Interviewer: One site on a UspA domain-containing protein from Rhodococcus combines a helix, strand edges and polar loops. How can an antibody Fv cover it while replacing the hydrogen bonds that water supplies?

The target: MSVAVIYEHTDEGEVALQAAAGTVDPSENLQILTTWSGSSAAGAHQAEHDAVHASVSAALPNNTSWHLDLVDPTEDPTGALITRIAELAPRLLVLGTRHRSALGKMILGRPQQRLLLEVDQPVLVVKPGRN

The starting heavy and light variable domains: VH: QVQLQESGAELVRPGASVKLSCKASGYTFTYYFMNWVKQRPGQGLEWIGNILPHLGKINYNQKFKDKATLTVDKSSNTAYIQLSSPTSEDSAVYYCTRRDTYLDYWGQGTTLTVSA VL: DIQLTQSPALMSASPGEKVTMTCSASSSVGRIYWYQQKPRSSPKPWIYLTSKLASGVPARFSGSGSGTSYSLTISSMEAEDAATYYCQQTYSAIFTFGGGTKLELK

This is the structural model for those sequences.
């Protein structure tokens, strides 16, 4: 069994990553999902994978079990993530909010809304603190 | 092609500090934890600790915290382990190994002999 | 530290025999990793997350277990399987290995 989390290079993404790590059981693996740029430059996929790997390695405790999945974005990056989540069949998907409005209300971006509606798994939406 | 090339065998006297090296190639050195593992002759494996070169994040096995110092040289893609005040108990093969989900690539090992 | 005890320390098997070795943890660890080491060689990743085979590992190998009790099984021994197998836990911030099971060809 696994828990999946959508990784983003934002404060919201970091909060979601930490929350996902806190929900994973000791026998489970944390599946960390994002898309890569799709650049045709030589070695671009590996370079982007390595950069995200460094960010996750820095953020998580040494004893967290995780695997980074840099999903091919295709013409539909959110659809590619949905397909990969279906293949992984995690027990829980964790995602963050995009940001808070001027009134302090949580806002889900279009990709997050689509993930919430289209994945079959339970979804945990993680709210950032007032930063 | 990921490769970890360790320094050659060392023979040292007790108390003479020693520094072993592990040169990485074929991946982005600074973005993965480099681990060090000790294996005494005819015995099992002991995890010493690891270092993430990007931010210098280090984890030590408490047993080795006063014995081993892990460092890196990012410009040469080289990880180091320095052993202070070596004794015969430090005679072993020392492996460097990269961690992804598990310890996926291993160096060939450096044999350290601490002579009486 | 979490102690891992492997049993047996030494075993032999003929080609075609089923082989099972165990790894017991001093407290619950949730998951175990296995490494294969041949003489004069570095360890190789073999099984990860208790039951998943590392790249290039033959399908005759399997891993199982939970809590404090884990095993590695070879469904049909082959000559190249003679090696020492080490289990490892990463549940604790201090990683530990078992003492090893040396598997010899009979």
């Amino acid at each position: 069994m696994s828990v999946a989390v959508i990784y983003e290079h934002t404060d919201e993404g970091e909060v979601a990553l930490q929350a996902a790590a806190g929900t994973v059981d000791p026998s489970e693996n944390l599946q960390i999902l994002t898309t890569w740029s799709g650049s045709s430059a030589a070695g671009a996929h590996q370079a982007e994978h390595d950069a995200v790997h460094a960010s996750v390695s820095a953020a998580l405790p040494n004893n967290t079990s995780w695997h980074l999945d840099l999903v091919d974005p295709t013409e539909d990056p959110t659809g590619a993530l949905i397909t990969r989540i279906a293949e992984l069949a995690p027990r829980l998907l964790v995602l963050g909010t995009r940001h808070r409005s001027a009134l302090g209300k949580m806002i889900l971006g279009r990709p997050q809304q689509r993930l919430l509606l289209e994945v079959d798994q339970p979804v945990l939406v993680v709210k950032p603190g007032r930063n | 092609q990921v490769q970890l090339q360790e320094s050659g065998a060392e023979l040292v006297r007790p108390g003479a500090s020693v520094k072993l090296s592990c040169k990485a190639s074929g991946y982005t050195f600074t973005y993965y934890f480099m681990n060090w593992v000790k294996q005494r002759p005819g015995q099992g494996l002991e995890w010493i600790g690891n270092i993430l070169p990007h931010l210098g994040k280090i984890n030590y096995n408490q047993k080795f915290k006063d014995k081993a110092t892990l460092t890196v040289d990012k410009s040469s893609n080289t990880a180091y382990i320095q052993l202070s005040s070596p004794t015969s108990e430090d005679s072993a093969v020392y492996y460097c190994t990269r961690r992804d989900t598990y310890l996926d690539y291993w160096g060939q090992g450096t044999t350290l002999t601490v002579s009486a | 530290d979490i102690q891992l005890t492997q049993s047996p320390a030494l075993m032999s098997a003929s080609p075609g025999e089923k082989v099972t070795m165990t790894c017991s943890a001093s407290s619950s660890v949730g998951r175990i990793y296995w490494y294969q080491q041949k003489p004069r060689s570095s360890p190789k990743p073999w099984i990860y997350l208790t039951s998943k085979l590392a790249s290039g590992v033959p399908a005759r190998f399997s891993g199982s277990g939970s809590g404090t009790s884990y095993s590695l099984t070879i469904s049909s021994m082959e000559a190249e399987d003679a090696a020492t197998y080490y289990c490892q836990q990463t549940y604790s911030a201090i990683f530990t290995f078992g003492g090893g099971t040396k598997l010899e060809l009979k």

Designer: It needs both a close fit and well-placed polar groups. All structures and outcomes here come from computed models, and none is measured. Numbering runs sequentially along each chain.

Interviewer: What about aspartate in place of light Tyr91, which rests against target Pro26 and bonds through its backbone to Asn63?

Designer: That is expected to hurt. The variant has no reliable placement, perhaps because a small carboxylate covers proline poorly in this arrangement.

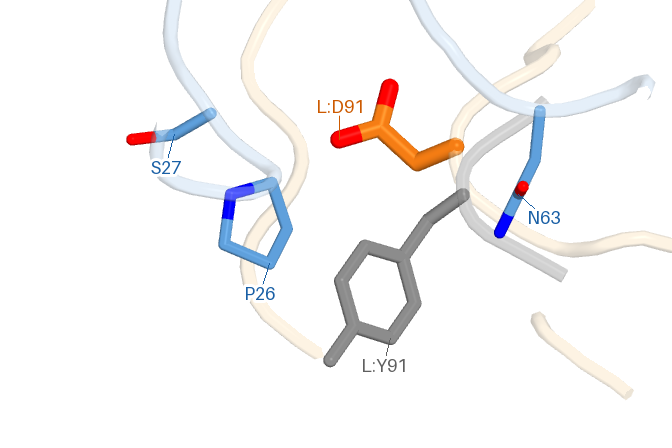
Aspartate in place of light Tyr91 near target Pro26, Ser27 and Asn63, with the old side chain gray, the new one orange and target residues blue. Only one of the repeated predictions is pictured each time, with dashes for its possible hydrogen bonds; only those that persist from model to model count as bonds in the text.

Interviewer: And lysine in place of heavy Tyr27, which has no consistent contact with the target?

Designer: The calculation strongly disfavors it, and the binding position becomes uncertain. Contacts don't explain this, though the ring may support its own loop.

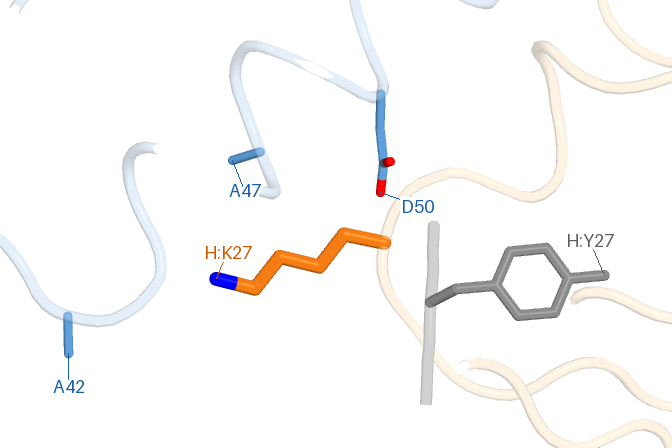
Lysine in place of heavy Tyr27, overlaid on the earlier pose, with target Ala42, Ala47 and Asp50.

Interviewer: Take asparagine in place of heavy Phe33, alanine in place of light Gly30 and histidine in place of light Tyr33. The phenylalanine lies against target Ser57, the glycine grazes Pro26 and Ser27, and the tyrosine grazes Ser65.

Designer: This variant is predicted to bind much more weakly, with no dependable arrangement. Losing aromatic cover over the helix could matter, but the substitutions can't be separated.

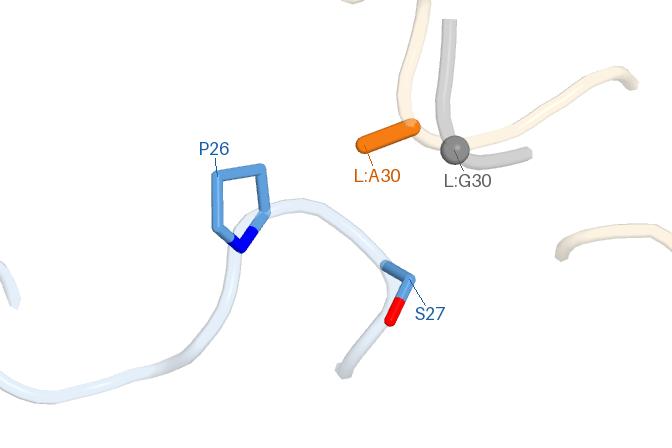
Alanine in place of light Gly30, beside target Pro26 and Ser27.

Interviewer: Suppose tryptophan goes in place of both heavy Tyr32 and heavy Leu55, with asparagine in place of light Leu49. The tyrosine hydrogen-bonds to target Asp50 and presses against it and His53. The heavy leucine brushes Ala58, and the light one meets Asn29.

Designer: Together they are expected to hurt badly. The model finds no convincing fit. The larger rings may crowd the helix, though no single substitution can be blamed.

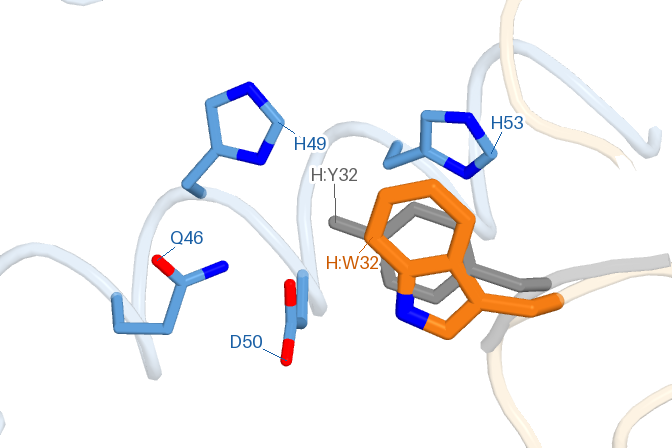
Tryptophan in place of heavy Tyr32, with target His49, Asp50 and His53.

Interviewer: What of glutamine in place of both heavy Asp100 and light Ser92, plus threonine in place of light Leu49? The aspartate hydrogen-bonds to target His53, the serine skims Asn63, and the leucine lies against Asn29.

Designer: These are heavily disfavored by the calculation, and the docking is unsettled. Removing a carboxylate partner for histidine is one possible cause among several.

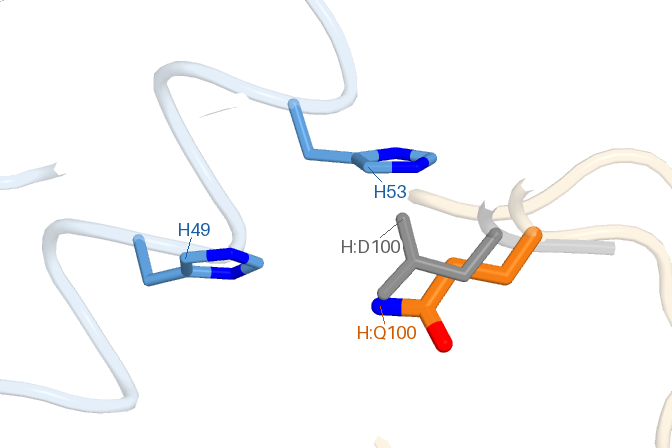
Glutamine in place of heavy Asp100, near target His49 and His53.

Interviewer: How about just leucine in place of heavy Tyr32, the residue touching target Asp50 and His53?

Designer: Predicted binding is far weaker, with no trustworthy pose. Leucine offers neither a hydroxyl for the aspartate nor a flat ring for the histidine, which probably accounts for it.

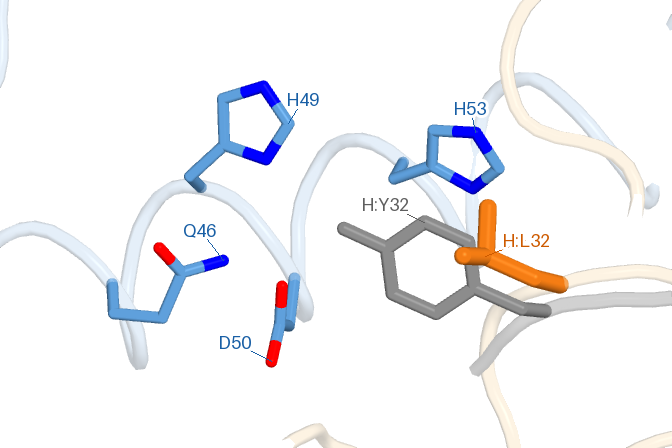
Leucine in place of heavy Tyr32, overlaid on the earlier pose, near target Asp50 and His53.

Interviewer: Heavy Arg99 hydrogen-bonds to the side chain and backbone of target Asn62. What does methionine in its place do?

Designer: It is expected to hurt greatly. No clear binding position emerges, plausibly because methionine has length but lacks arginine's charge and hydrogen-bond donors.

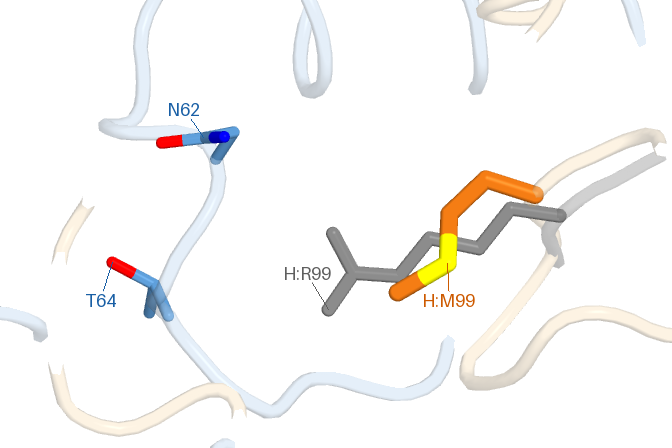
Methionine in place of heavy Arg99, with target Asn62 and Thr64.

Interviewer: And asparagine in place of heavy Thr101, which only brushes target Trp66 and His67?

Designer: The calculation favors it, so it becomes the running best. The asparagine lightly touches target Asn29, Ser65 and Trp66. An amide may suit this strand edge, but such faint contacts don't explain the gain.

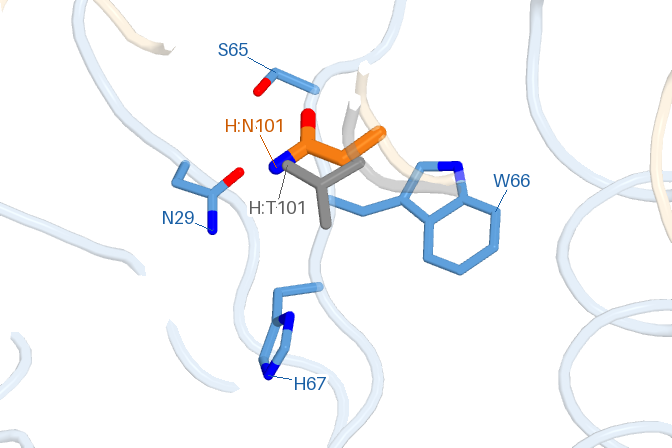
Asparagine in place of heavy Thr101, near target Asn29, Ser65, Trp66 and His67.

Interviewer: On that background, consider serine in place of light Arg31. The arginine bonds to the backbone of target Pro26 and Asn63 and leans on Ser65.

Designer: Much weaker binding is predicted, and the placement turns doubtful. Serine is presumably too short to bridge those loops in this arrangement.

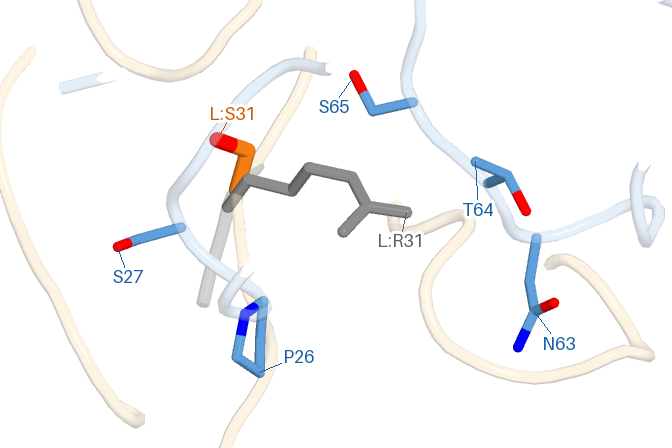
Serine in place of light Arg31, overlaid on the earlier pose, with target Pro26, Asn63 and Ser65.

Interviewer: What if that same serine comes with tryptophan in place of light Phe95, which sits against target Asn62?

Designer: The pair is predicted to bind far more tightly and becomes the running best. Light Trp95 still covers target Asn62 and adds a hydrogen bond to its backbone, while light Ser31 bonds to Asn29. Heavy Arg99 leaves target Asn62 to bond with His53 and the Trp66 backbone. Heavy Leu55 settles against target Ala58, and light Leu49 leaves Asn29.

Since serine alone is disfavored, tryptophan makes the difference here, probably by anchoring a shifted interface through its ring NH. Whether it needs the serine is unknown.

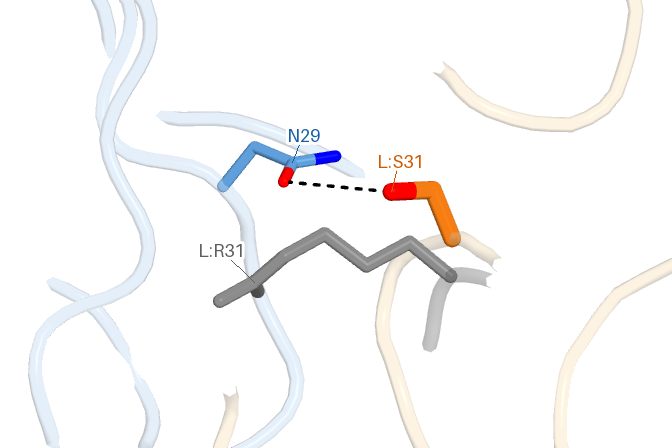
Serine in place of light Arg31 near target Asn29, with the old binder overlaid on the new pose.

Interviewer: What about alanine in place of heavy Thr30, which has no regular target contact?

Designer: The prediction is essentially unchanged, so the running best stays. Alanine makes no lasting contact either, suggesting this side chain matters little.

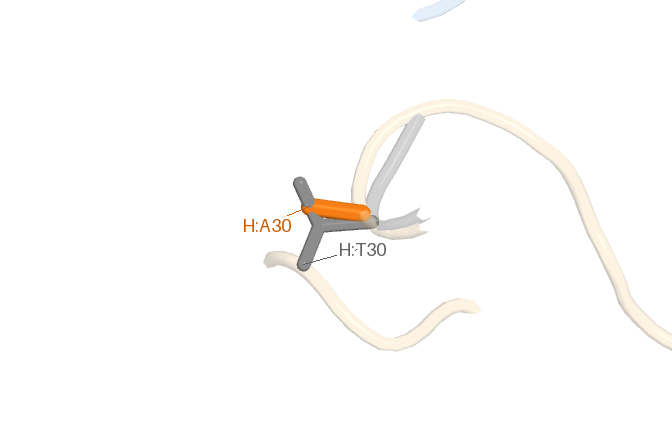
Alanine in place of heavy Thr30, with no target residue close enough to draw.

Interviewer: Combine that alanine with valine in place of heavy Leu55 and aspartate in place of light Tyr91. The leucine contacts target Ala58. The tyrosine now lies against Ser27, Glu28, Asn29 and Ser65, hydrogen-bonding to Asn29.

Designer: This is expected to help, and all three join the running best. Valine keeps the Ala58 contact, alanine stays clear, and aspartate only skims the target loops. Contacts don't explain the gain, and credit can't be assigned. The shifted interface may tolerate an aspartate that the starting one does not.

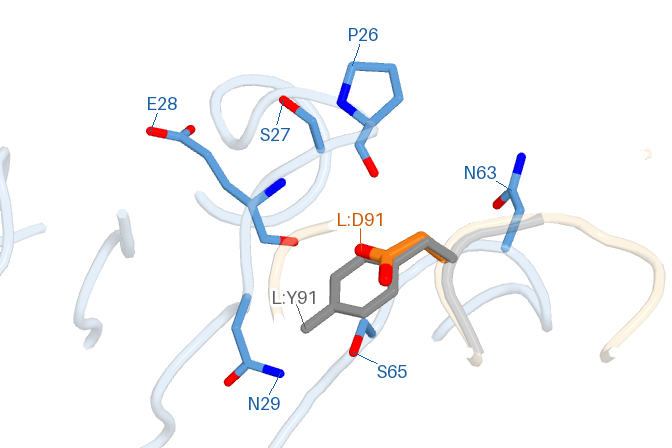
Aspartate in place of light Tyr91, near target Pro26, Ser27, Glu28, Asn29, Asn63 and Ser65.

Interviewer: Consider proline in place of heavy Tyr31, which covers target Asp50, Ala51 and Ala54, with threonine in place of heavy Asn59, which touches Asn62.

Designer: That variant is predicted to bind more weakly. Threonine keeps its contact, while proline loses Ala51 and makes a backbone bond to His53. Heavy Tyr32 gains target Gln46 and His49, but heavy Trp47 loses Asn62 and heavy Arg99 loses His53. Light Lys52 also nears target Arg84. Reduced helix cover and charge repulsion could both contribute.

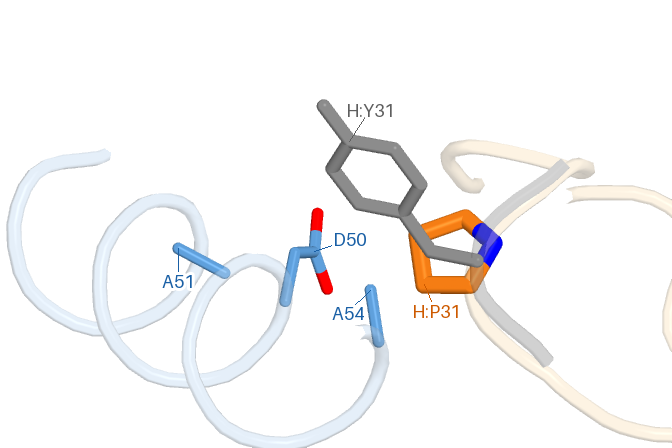
Proline in place of heavy Tyr31, with target Asp50, Ala51 and Ala54.

Interviewer: And histidine in place of heavy Tyr32, with glutamine in place of heavy Asn101? The tyrosine holds target Asp50 and His53. The asparagine now nestles against His67 and Leu68, bonding to the histidine and the leucine's backbone.

Designer: The calculation disfavors this by a wide margin. Histidine keeps the tyrosine's contacts, and glutamine keeps the hydrogen bonds but no longer nestles against Leu68. Heavy Asp100 gains a backbone bond to target His53, while heavy Thr28, Trp47 and Arg99 lose Asp50, Asn62 and His53, respectively. Either substitution might disturb the surrounding fit.

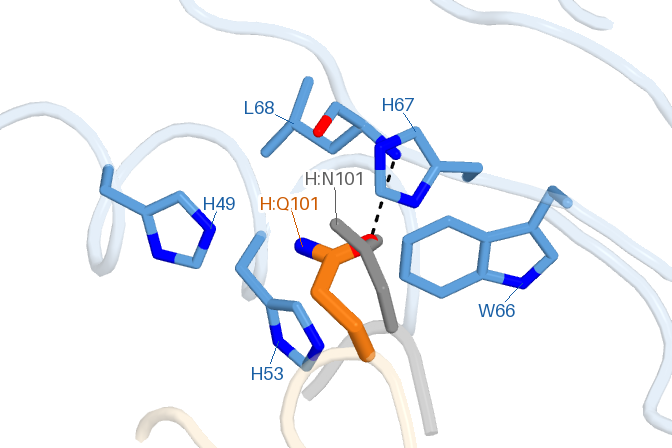
Glutamine in place of heavy Asn101, near target Trp66, His67 and Leu68.

Interviewer: Which design comes out best overall?

Designer: The one with heavy Ala30, Val55 and Asn101 and light Ser31, Asp91 and Trp95. It is predicted to bind far more tightly than the start, with a confidently modelled interface.

Its sequence: VH: QVQLQESGAELVRPGASVKLSCKASGYTFAYYFMNWVKQRPGQGLEWIGNILPHVGKINYNQKFKDKATLTVDKSSNTAYIQLSSPTSEDSAVYYCTRRDNYLDYWGQGTTLTVSA VL: DIQLTQSPALMSASPGEKVTMTCSASSSVGSIYWYQQKPRSSPKPWIYLTSKLASGVPARFSGSGSGTSYSLTISSMEAEDAATYYCQQTDSAIWTFGGGTKLELK

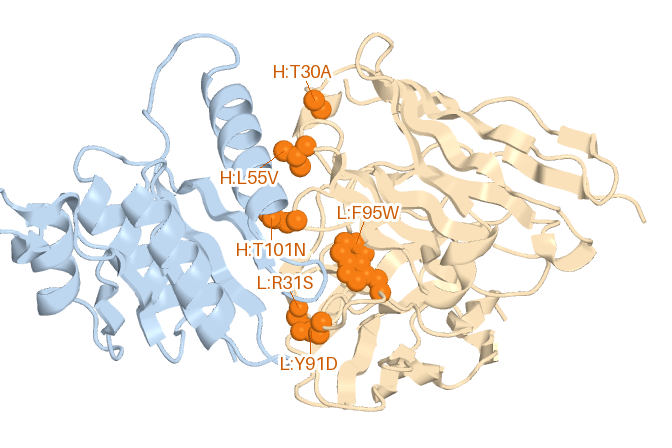
The final complex, with the target pale blue, the binder pale orange and side chains that differ from the start as orange spheres.

Interviewer: So what does this target want from a binder?

Designer: Along the target helix, the predictions favor aromatic heavy Tyr31, Tyr32 and Phe33, with heavy Thr28 and Tyr32 bonding to Asp50, and heavy Asp100 to His49 and His53. Nonpolar heavy Leu52 and Val55 cover target Ala58, and heavy Lys57 bonds to the nearby backbone. Target Asn62 suits an enclosure of heavy Trp47, Asn50 and Asn59 with light Trp95, whose ring can both cover and donate. The target strand from Trp66 to Leu68 takes hydrogen bonds from heavy Arg99 and Asn101.

The predictions argue against stripping the polar groups from heavy Tyr32 or Arg99, or putting lysine in place of heavy Tyr27. Light Ser31 and Asp91 are favored only within combinations that include light Trp95, so avoid adopting either alone.